The target is a SPOR domain-containing protein from Acidithiobacillus, or possibly one domain of it: MQAPAPEHTAKTAASKKTSVALPGTTCSVAGWYAQQGAFGRLSQATDLSNRLRQGNFSVCIGNLPANALYRVLVGPLPNRQAAAAVAARIHQDKLTRDMGYPQYWSPPQ

The starting binder is an antibody Fv with a heavy chain (HC) and a light chain (LC): VH: DVQLVESGGGLVQPGGSLRLSCTVSGISVSSNYMTWVRQAPGKGLEYIGYISLSGNANYADSVKGRFTISKDTSKNTVYLQMNSLRAEDTAVYYCARDGGIILAPDLWGQGTLVTVSS VL: DIQMTQSPSTLSASVGDRVTITCQSSQNNPLSGLLSWYQQKPGKAPKLLIYWASRLQSGVPSRFSGSGSGTEFTLTISSLQPDDFATYYCAGGDISGWITFGQGTKLEIK

Predicted structure:
């Protein structure tokens, strides 16, 4: 984790420091997305998000309270078929190694 | 501001060759699919082809083997090399960007006219 | 190879009218959500209005709307304005990035 949590006494312990999701990069809209990966560290999700934005894709990071994974989501899209098409285009563009897949995203309450 | 400017159009005889350029500013041709679309006088739009982020290109059957799409990322420019030109290639040629989640040509140049006539 | 057929070819209407243009694809494209609509005025490049069949492009007036799925799609202008007299094209895409245009619909003032 490289920056975000202003932790004034925690230089430290353990581990590792943040990178950062900006306001507006969180997936707040329910709907279909092309999921491009799920990562245990925010910095990994942020790195992929930046690559996808350089390929001109709209990207947000989804995280659920009960799950430590950061999901890289491209959308929202109007339906599952659109999400599959975007995932295929991203893979065809070699922005990712593995094919992404359509996923319906419901932001946590 | 994003700008796409086509150039290189003009009058050419059948069997001749011509190279069109699309000079792009405000976005990078390395981060966007770039496309060529033509419109014969009084007719509809015809998709000619595209060049992908990695430089792979695909073409309409009507131009395949005669036309080549390429790009020079250092000049932020896309090219359409047209060989063995025919009268039916007479058209306004548009350059367009196709990128991101839209997956359709969403930014267009003003076009350049190519006339193939004896 | 997908073909896109528009109807009508020419449409006459008055300011304030509600108009509908249809576009039919020759195949039930699994990616039929890659359907877009363009407006073109004489001497100008096409302008994207609608993408993904129903999503309004930024800066396009809300009187424009798109709908449809499968093989049949519509563009609707809810209250025609003087600026809307133009030729309209649908375009169907596929997963590879290929686009096929319809033949166009000319919207003329009555």
């Amino acid at each position: 984790m490289q920056a975000p949590a202003p932790e004034h006494t925690a230089k430290t312990a353990a581990s590792k420091k943040t990178s950062v999701a900006l306001p507006g990069t969180t997936c707040s809209v329910a709907g279909w997305y092309a999921q491009q990966g799920a990562f245990g560290r925010l910095s990994q999700a942020t790195d992929l998000s930046n690559r996808l934005r350089q390929g001109n894709f709209s990207v947000c990071i989804g995280n659920l309270p009960a799950n430590a994974l950061y999901r890289v989501l491209v959308g929202p899209l109007p339906n599952r078929q659109a999400a599959a098409a975007v995932a295929a285009r991203i893979h065809q563009d070699k922005l990712t190694r593995d094919m992404g897949y359509p996923q319906y995203w419901s932001p946590p309450q | 501001d994003v700008q796409l400017v086509e150039s290189g159009g003009g009058l050419v005889q059948p069997g001749g060759s011509l190279r069109l350029s699309c000079t792009v500013s405000g976005i990078s041709v390395s981060s966007n699919y770039m496309t060529w679309v033509r419109q014969a006088p009084g007719k509809g739009l015809e998709y000619i082809g595209y060049i992908s982020l990695s430089g792979n290109a695909n073409y309409a059957d009507s131009v395949k083997g005669r036309f080549t799409i390429s790009k020079d990322t250092s000049k932020n420019t896309v090219y359409l090399q047209m060989n063995s030109l025919r009268a039916e290639d007479t058209a306004v040629y548009y350059c367009a960007r196709d990128g991101g989640i839209i997956l359709a040509p969403d930014l267009w140049g003003q076009g350049t006219l190519v006339t193939v006539s004896s | 190879d997908i073909q896109m057929t528009q109807s009508p070819s020419t449409l006459s209407a008055s300011v304030g009218d509600r108009v509908t243009i249809t576009c039919q694809s020759s195949q039930n494209n699994p990616l039929s959500g890659l359907l877009s609509w363009y407006q073109q005025k004489p001497g100008k490049a096409p302008k994207l209005l609608i993408y993904w069949a129903s999503r309004l492009q930024s800066g396009v007036p809300s009187r424009f709307s798109g709908s449809g799925s499968g093989t049949e799609f519509t563009l609707t202008i809810s209250s025609l304005q003087p600026d809307d007299f133009a030729t309209y094209y649908c375009a169907g895409g596929d997963i590879s990035g290929w686009i096929t245009f319809g033949q166009g619909t000319k919207l003329e003032i009555k």

The site covers the target's helical stretch from Q81 to D93 and the residues just beyond it, along with neighbouring patches at Q54 to S58 and V74 to N79. Numbering is sequential along each chain, and residues marked HC or LC are the binder's. Every structure and outcome here is computed, and none is measured.

What happens when S goes to L at LC position 96? The serine's backbone hydrogen-bonds to target Q92. The swap underperforms the starting design in silico. The model cannot place this variant with confidence, so no contacts are available to explain why.

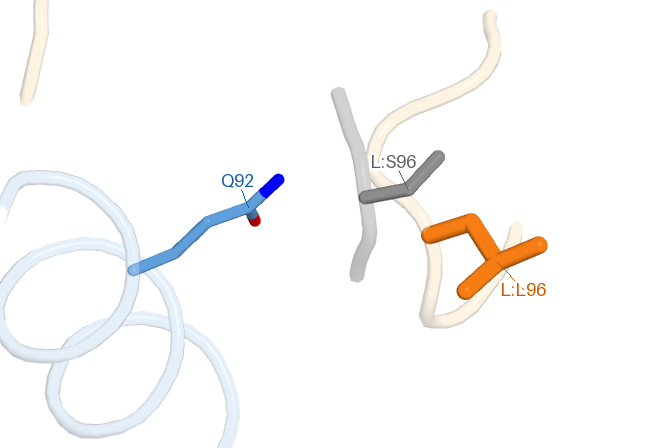
S to L at LC position 96 near target Q92, with the old side chain gray, the new one orange and target residues blue. Each close-up shows one of several predicted models, with close polar atoms joined by dashes; the text goes by what most predictions agree on, which may be fewer bonds.

How about Y to W at HC position 33, with G to A at HC position 99? The tyrosine rests against target R89 and D93 and hydrogen-bonds to Q92 and D93, while the glycine grazes target N56. The pair comes out far ahead in the prediction and becomes the current lead. The tryptophan lies against target R89, Q92 and D93, keeping the bond to D93, and the alanine's backbone bonds to R89. HC Y50, L53 and D98 also gain hydrogen bonds to this helix. A broader ring and a less flexible backbone may seat the loops better, though the credit cannot be divided.

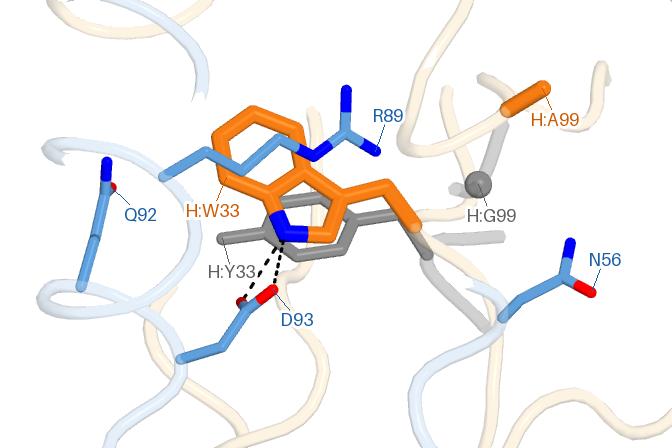
Y to W at HC position 33 and G to A at HC position 99, with target N56, R89, Q92 and D93.

What follows from N to S at HC position 56 and P to D at LC position 30? The asparagine only brushes target Q92 and K94, and the proline skims Q81. The modelled interface improves, and both swaps join the current lead. The new residues remain peripheral, with serine near target Q92 and aspartate near N79 and Q81. HC L103 gains packing on target A82 and LC I95 on Q81, so the benefit may be indirect.

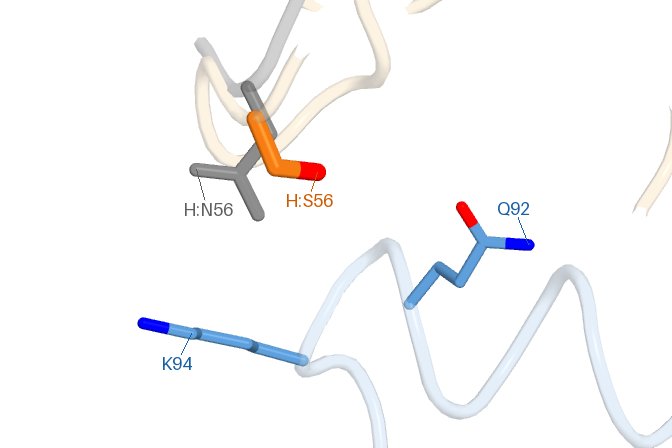
N to S at HC position 56, with target Q92 and K94.

Next, what about N to L at HC position 32, plus W to S at HC position 33? The asparagine hydrogen-bonds to target N56, and the tryptophan covers R89 and Q92 while bonding to D93. This step underperforms the current lead in silico. Both replacements hardly reach the target, and HC Y50, L53 and S54 lose their bonds to target Q92 and D93. Leucine has no polar group and serine cannot fill a ring's space, so either could be responsible.

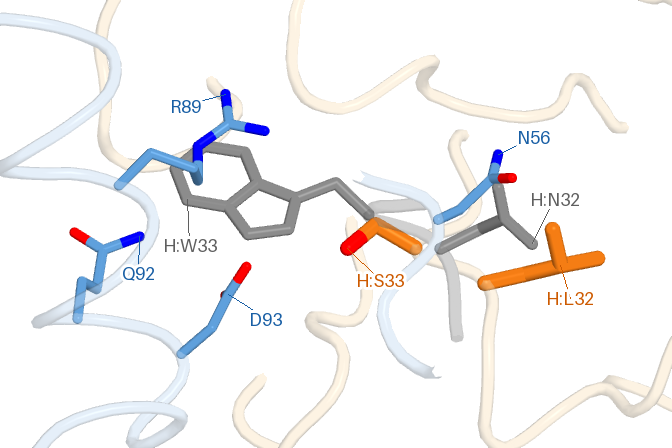
N to L at HC position 32 and W to S at HC position 33, with target N56, R89, Q92 and D93.

What does G to Q at HC position 100 do? The glycine makes only glancing contact with target F57, V86 and R89. The swap is expected to enhance affinity, and it enters the current lead. Glutamine packs against target N56 and F57 and hydrogen-bonds to R89, D93 and the backbone of G55. Its amide can both donate and accept hydrogen bonds, which probably suits a gap lined with opposite charges and exposed backbone.

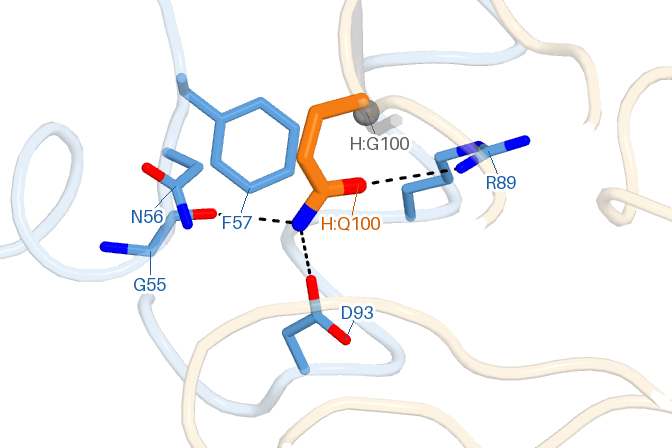
G to Q at HC position 100, with target G55, N56, F57, R89 and D93.

And Q to R at HC position 100, alongside D to F at LC position 94? The glutamine links target G55, R89 and D93, whereas the aspartate just skims A85. The pair comes out behind in the prediction. Arginine still lies against target N56 and F57 but makes none of glutamine's hydrogen bonds, and phenylalanine remains marginal. A positive charge beside target R89 is a plausible culprit, although the step does not isolate it.

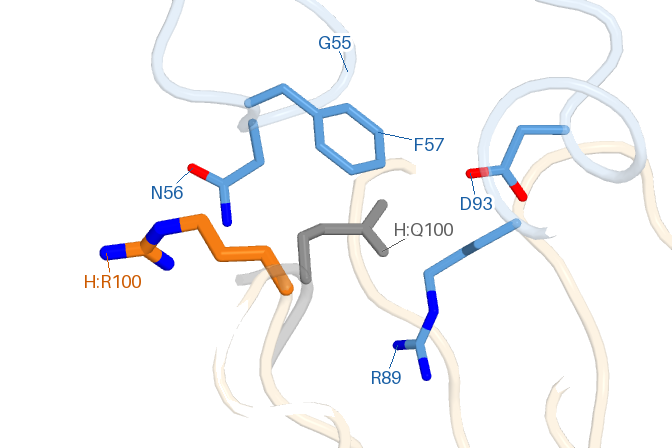
Q to R at HC position 100, with target G55, N56, F57, R89 and D93.

Does I to Y at HC position 101 make a difference? The isoleucine sits against target S58. The prediction is essentially unchanged, and the current lead stays. Tyrosine only brushes target P76 and L77, suggesting that the S58 contact contributes little.

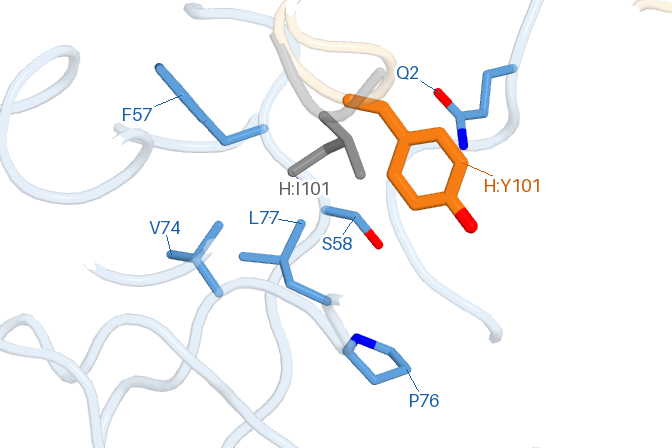
I to Y at HC position 101, with target F57, S58, V74, P76 and L77.

What comes of L to P at HC position 103? The leucine nestles against target A82, A85, V86 and R89. The modelled interface deteriorates. Proline keeps only the R89 contact, and HC Q100 loses its bond to target D93. The compact ring probably cannot cover this hydrophobic face of the helix, and it may also bend the loop.

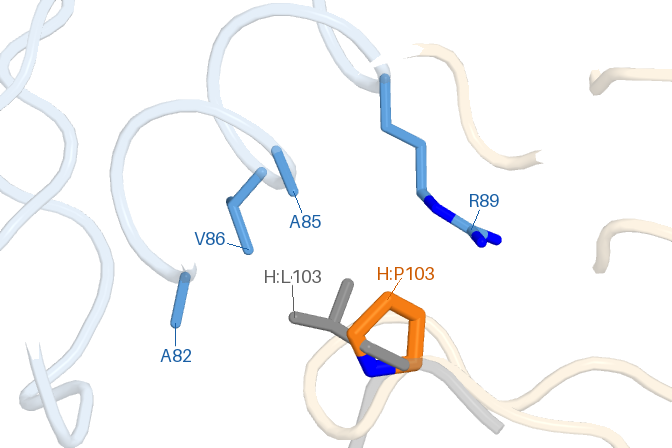
L to P at HC position 103, with target A82, A85, V86 and R89.

How does the design respond to W to Y at HC position 33 and Q to W at HC position 100? The original tryptophan spans target R89, Q92 and D93, and the glutamine bonds to G55, R89 and D93. The combination is expected to reduce affinity. Tyrosine packs on target R89 and D93 and bonds to the R89 backbone. The new tryptophan reaches target F57, S58, V74 and V86 and bonds to the N56 backbone. Both positions lose their hydrogen bonds to D93, and the added hydrophobic contact apparently does not compensate.

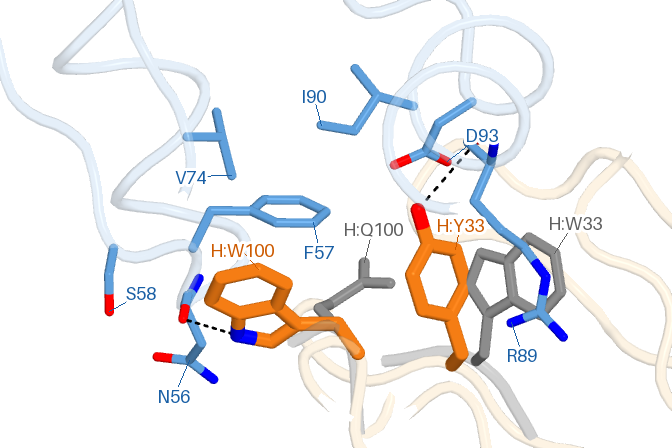
W to Y at HC position 33 and Q to W at HC position 100, with target N56, F57, S58, V74, R89 and D93.

What about S to W at HC position 54, with D to Q at HC position 98? The serine bonds to the backbone of target Q92 and lies against D93 and K94, while the aspartate forms a salt bridge with R89. This pair comes out far behind in the prediction. Tryptophan keeps the packing and bonds to the D93 backbone instead, but glutamine scarcely meets R89, and HC Y50 loses its bond to target Q92. The missing salt bridge is a likely cause, though the bulky ring may contribute.

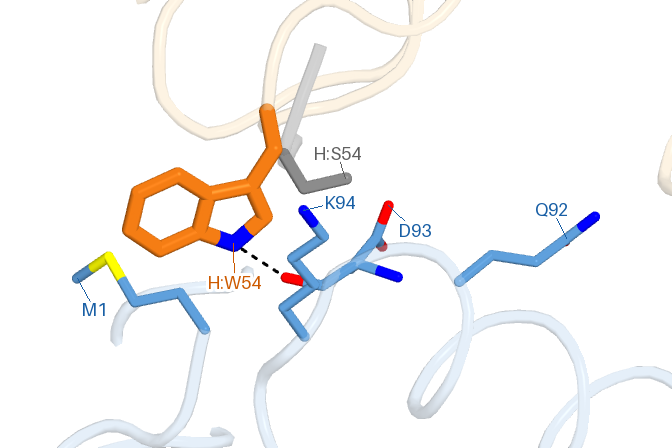
S to W at HC position 54, with target Q92, D93 and K94.

Where do S to P at HC position 31 and A to S at HC position 104 lead? The serine bonds to target N56 through both side chain and backbone, and the alanine grazes R89. The result is about level in silico, so neither swap is kept. Proline retains the backbone bond and packs on target G55 and N56, perhaps offsetting the lost hydroxyl. The new serine makes no lasting contact.

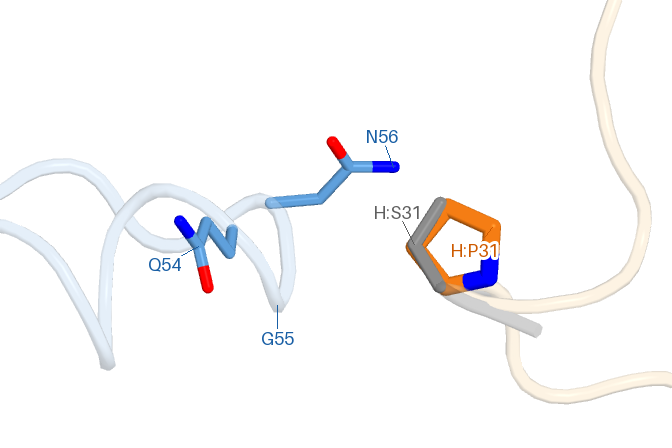
S to P at HC position 31, with target Q54, G55 and N56.

What is the effect of S to A at HC position 56? The serine lightly touches target Q92. The modelled interface holds steady, and the current lead is retained. Alanine has no consistent contact with the target, so the hydroxyl appears dispensable.

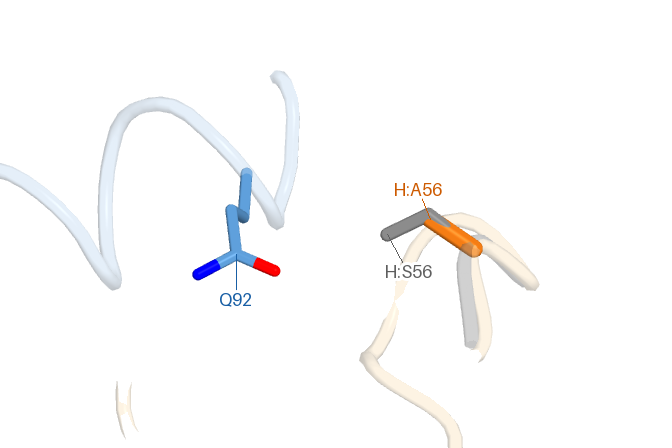
S to A at HC position 56, with target Q92.

How do L to R at HC position 53 and D to T at HC position 98 fare? The leucine packs on target G55 and D93, with a backbone bond to D93, and the aspartate pairs with R89. Together they underperform in silico. Arginine keeps leucine's contacts and adds a bond to the G55 backbone. Threonine offers R89 only a backbone hydrogen bond, and HC Q100 loses its bonds to target R89 and D93. Suspicion again falls on the lost negative charge, though again it is not tested alone.

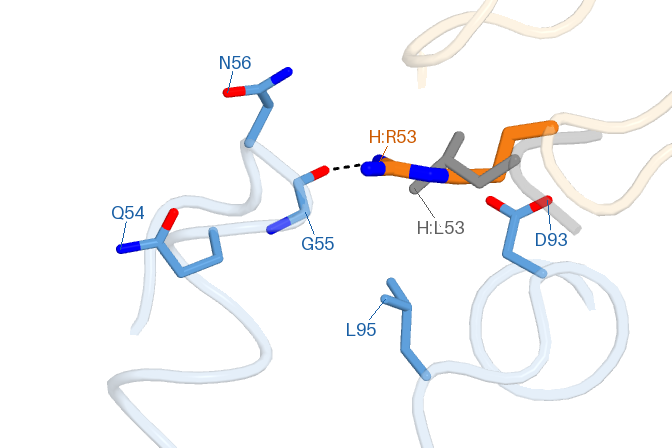
L to R at HC position 53, with target Q54, G55, N56, D93 and L95.

What happens with G to F at LC position 33? The glycine sits at the fringe of target P78, N79 and A82. The swap is expected to reduce affinity. Phenylalanine packs on target N79 and Q81, but LC S32 loses its bond to N79 and HC L103 comes away from A82. The ring seems to gain its contacts by displacing those of its neighbours.

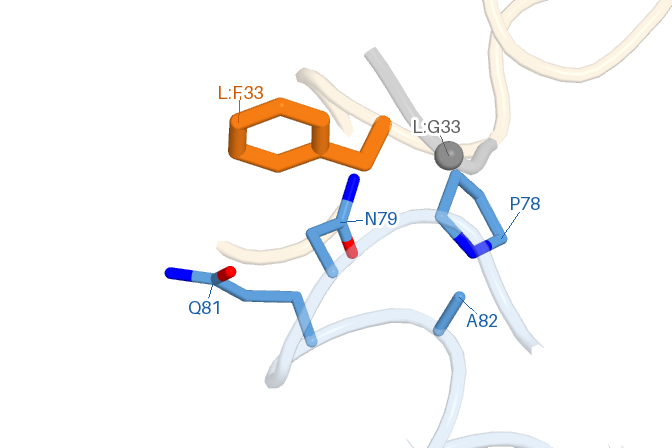
G to F at LC position 33, with target P78, N79, Q81 and A82.

And Y to K at HC position 50, together with N to F at LC position 29? The tyrosine both packs on and bonds to target Q92, and the asparagine skims Q81. The prediction shows little change, and the current lead stands. Lysine preserves the hydrogen bond, while phenylalanine settles against target Q81. Packing gained in one place may balance packing lost in the other.

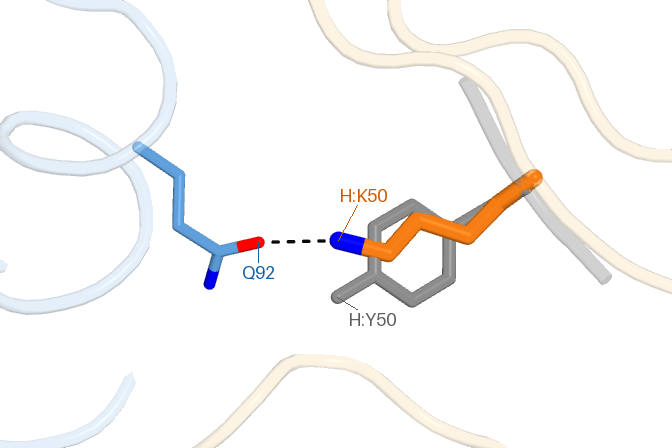
Y to K at HC position 50, with target Q92.

Does W to F at LC position 52 matter? The tryptophan rests on target P78. The two designs perform about equally in silico, and the swap is not kept. Phenylalanine makes the same contact, so the smaller ring seems sufficient for this proline.

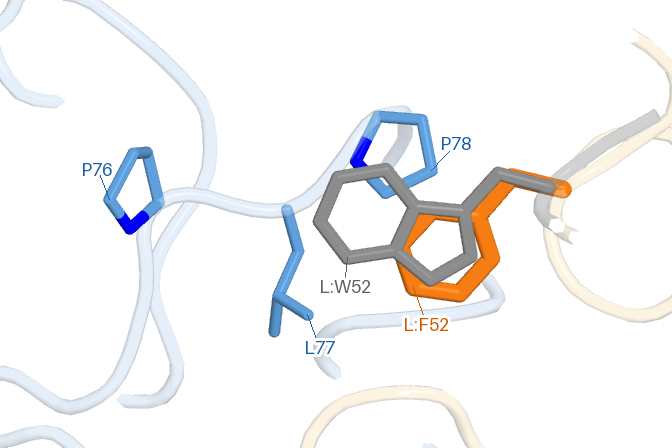
W to F at LC position 52, with target P76, L77 and P78.

The best design overall carries HC W33, S56, A99 and Q100, plus LC D30. It comes out far ahead of the start in the prediction, with a confidently modelled interface: VH: DVQLVESGGGLVQPGGSLRLSCTVSGISVSSNWMTWVRQAPGKGLEYIGYISLSGSANYADSVKGRFTISKDTSKNTVYLQMNSLRAEDTAVYYCARDAQIILAPDLWGQGTLVTVSS VL: DIQMTQSPSTLSASVGDRVTITCQSSQNNDLSGLLSWYQQKPGKAPKLLIYWASRLQSGVPSRFSGSGSGTEFTLTISSLQPDDFATYYCAGGDISGWITFGQGTKLEIK

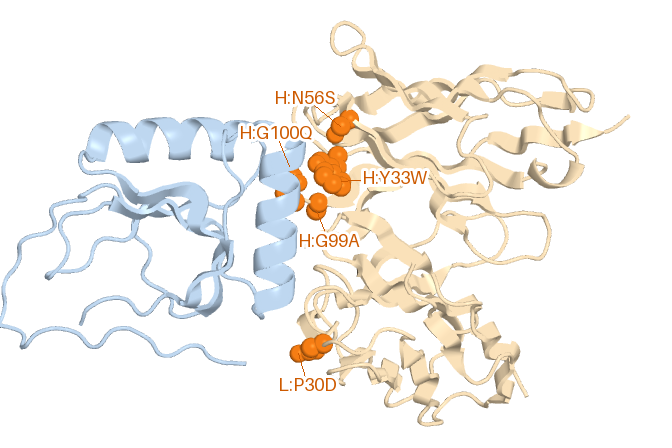
The whole final complex, with the target pale blue, the binder pale orange and side chains that differ from the start as orange spheres.

The predictions favor a binder built around target R89, Q92 and D93. That means a broad aromatic ring at HC 33, a negative charge at HC 98 facing R89, and a glutamine at HC 100 linking R89 and D93 to the G55 backbone. Leucine at HC 103 supplies hydrophobic cover for target A82, A85 and V86. The evidence for HC 33 and 98 comes from paired swaps and is less direct.

The edges look more forgiving: HC 56 accepts serine or alanine, HC 101 isoleucine or tyrosine, and LC 52 tryptophan or phenylalanine. The predictions argue against proline at HC 103, phenylalanine at LC 33 and, less certainly, leucine at LC 96. Above all, they discourage trading away the polar network around target R89 and D93 for extra packing.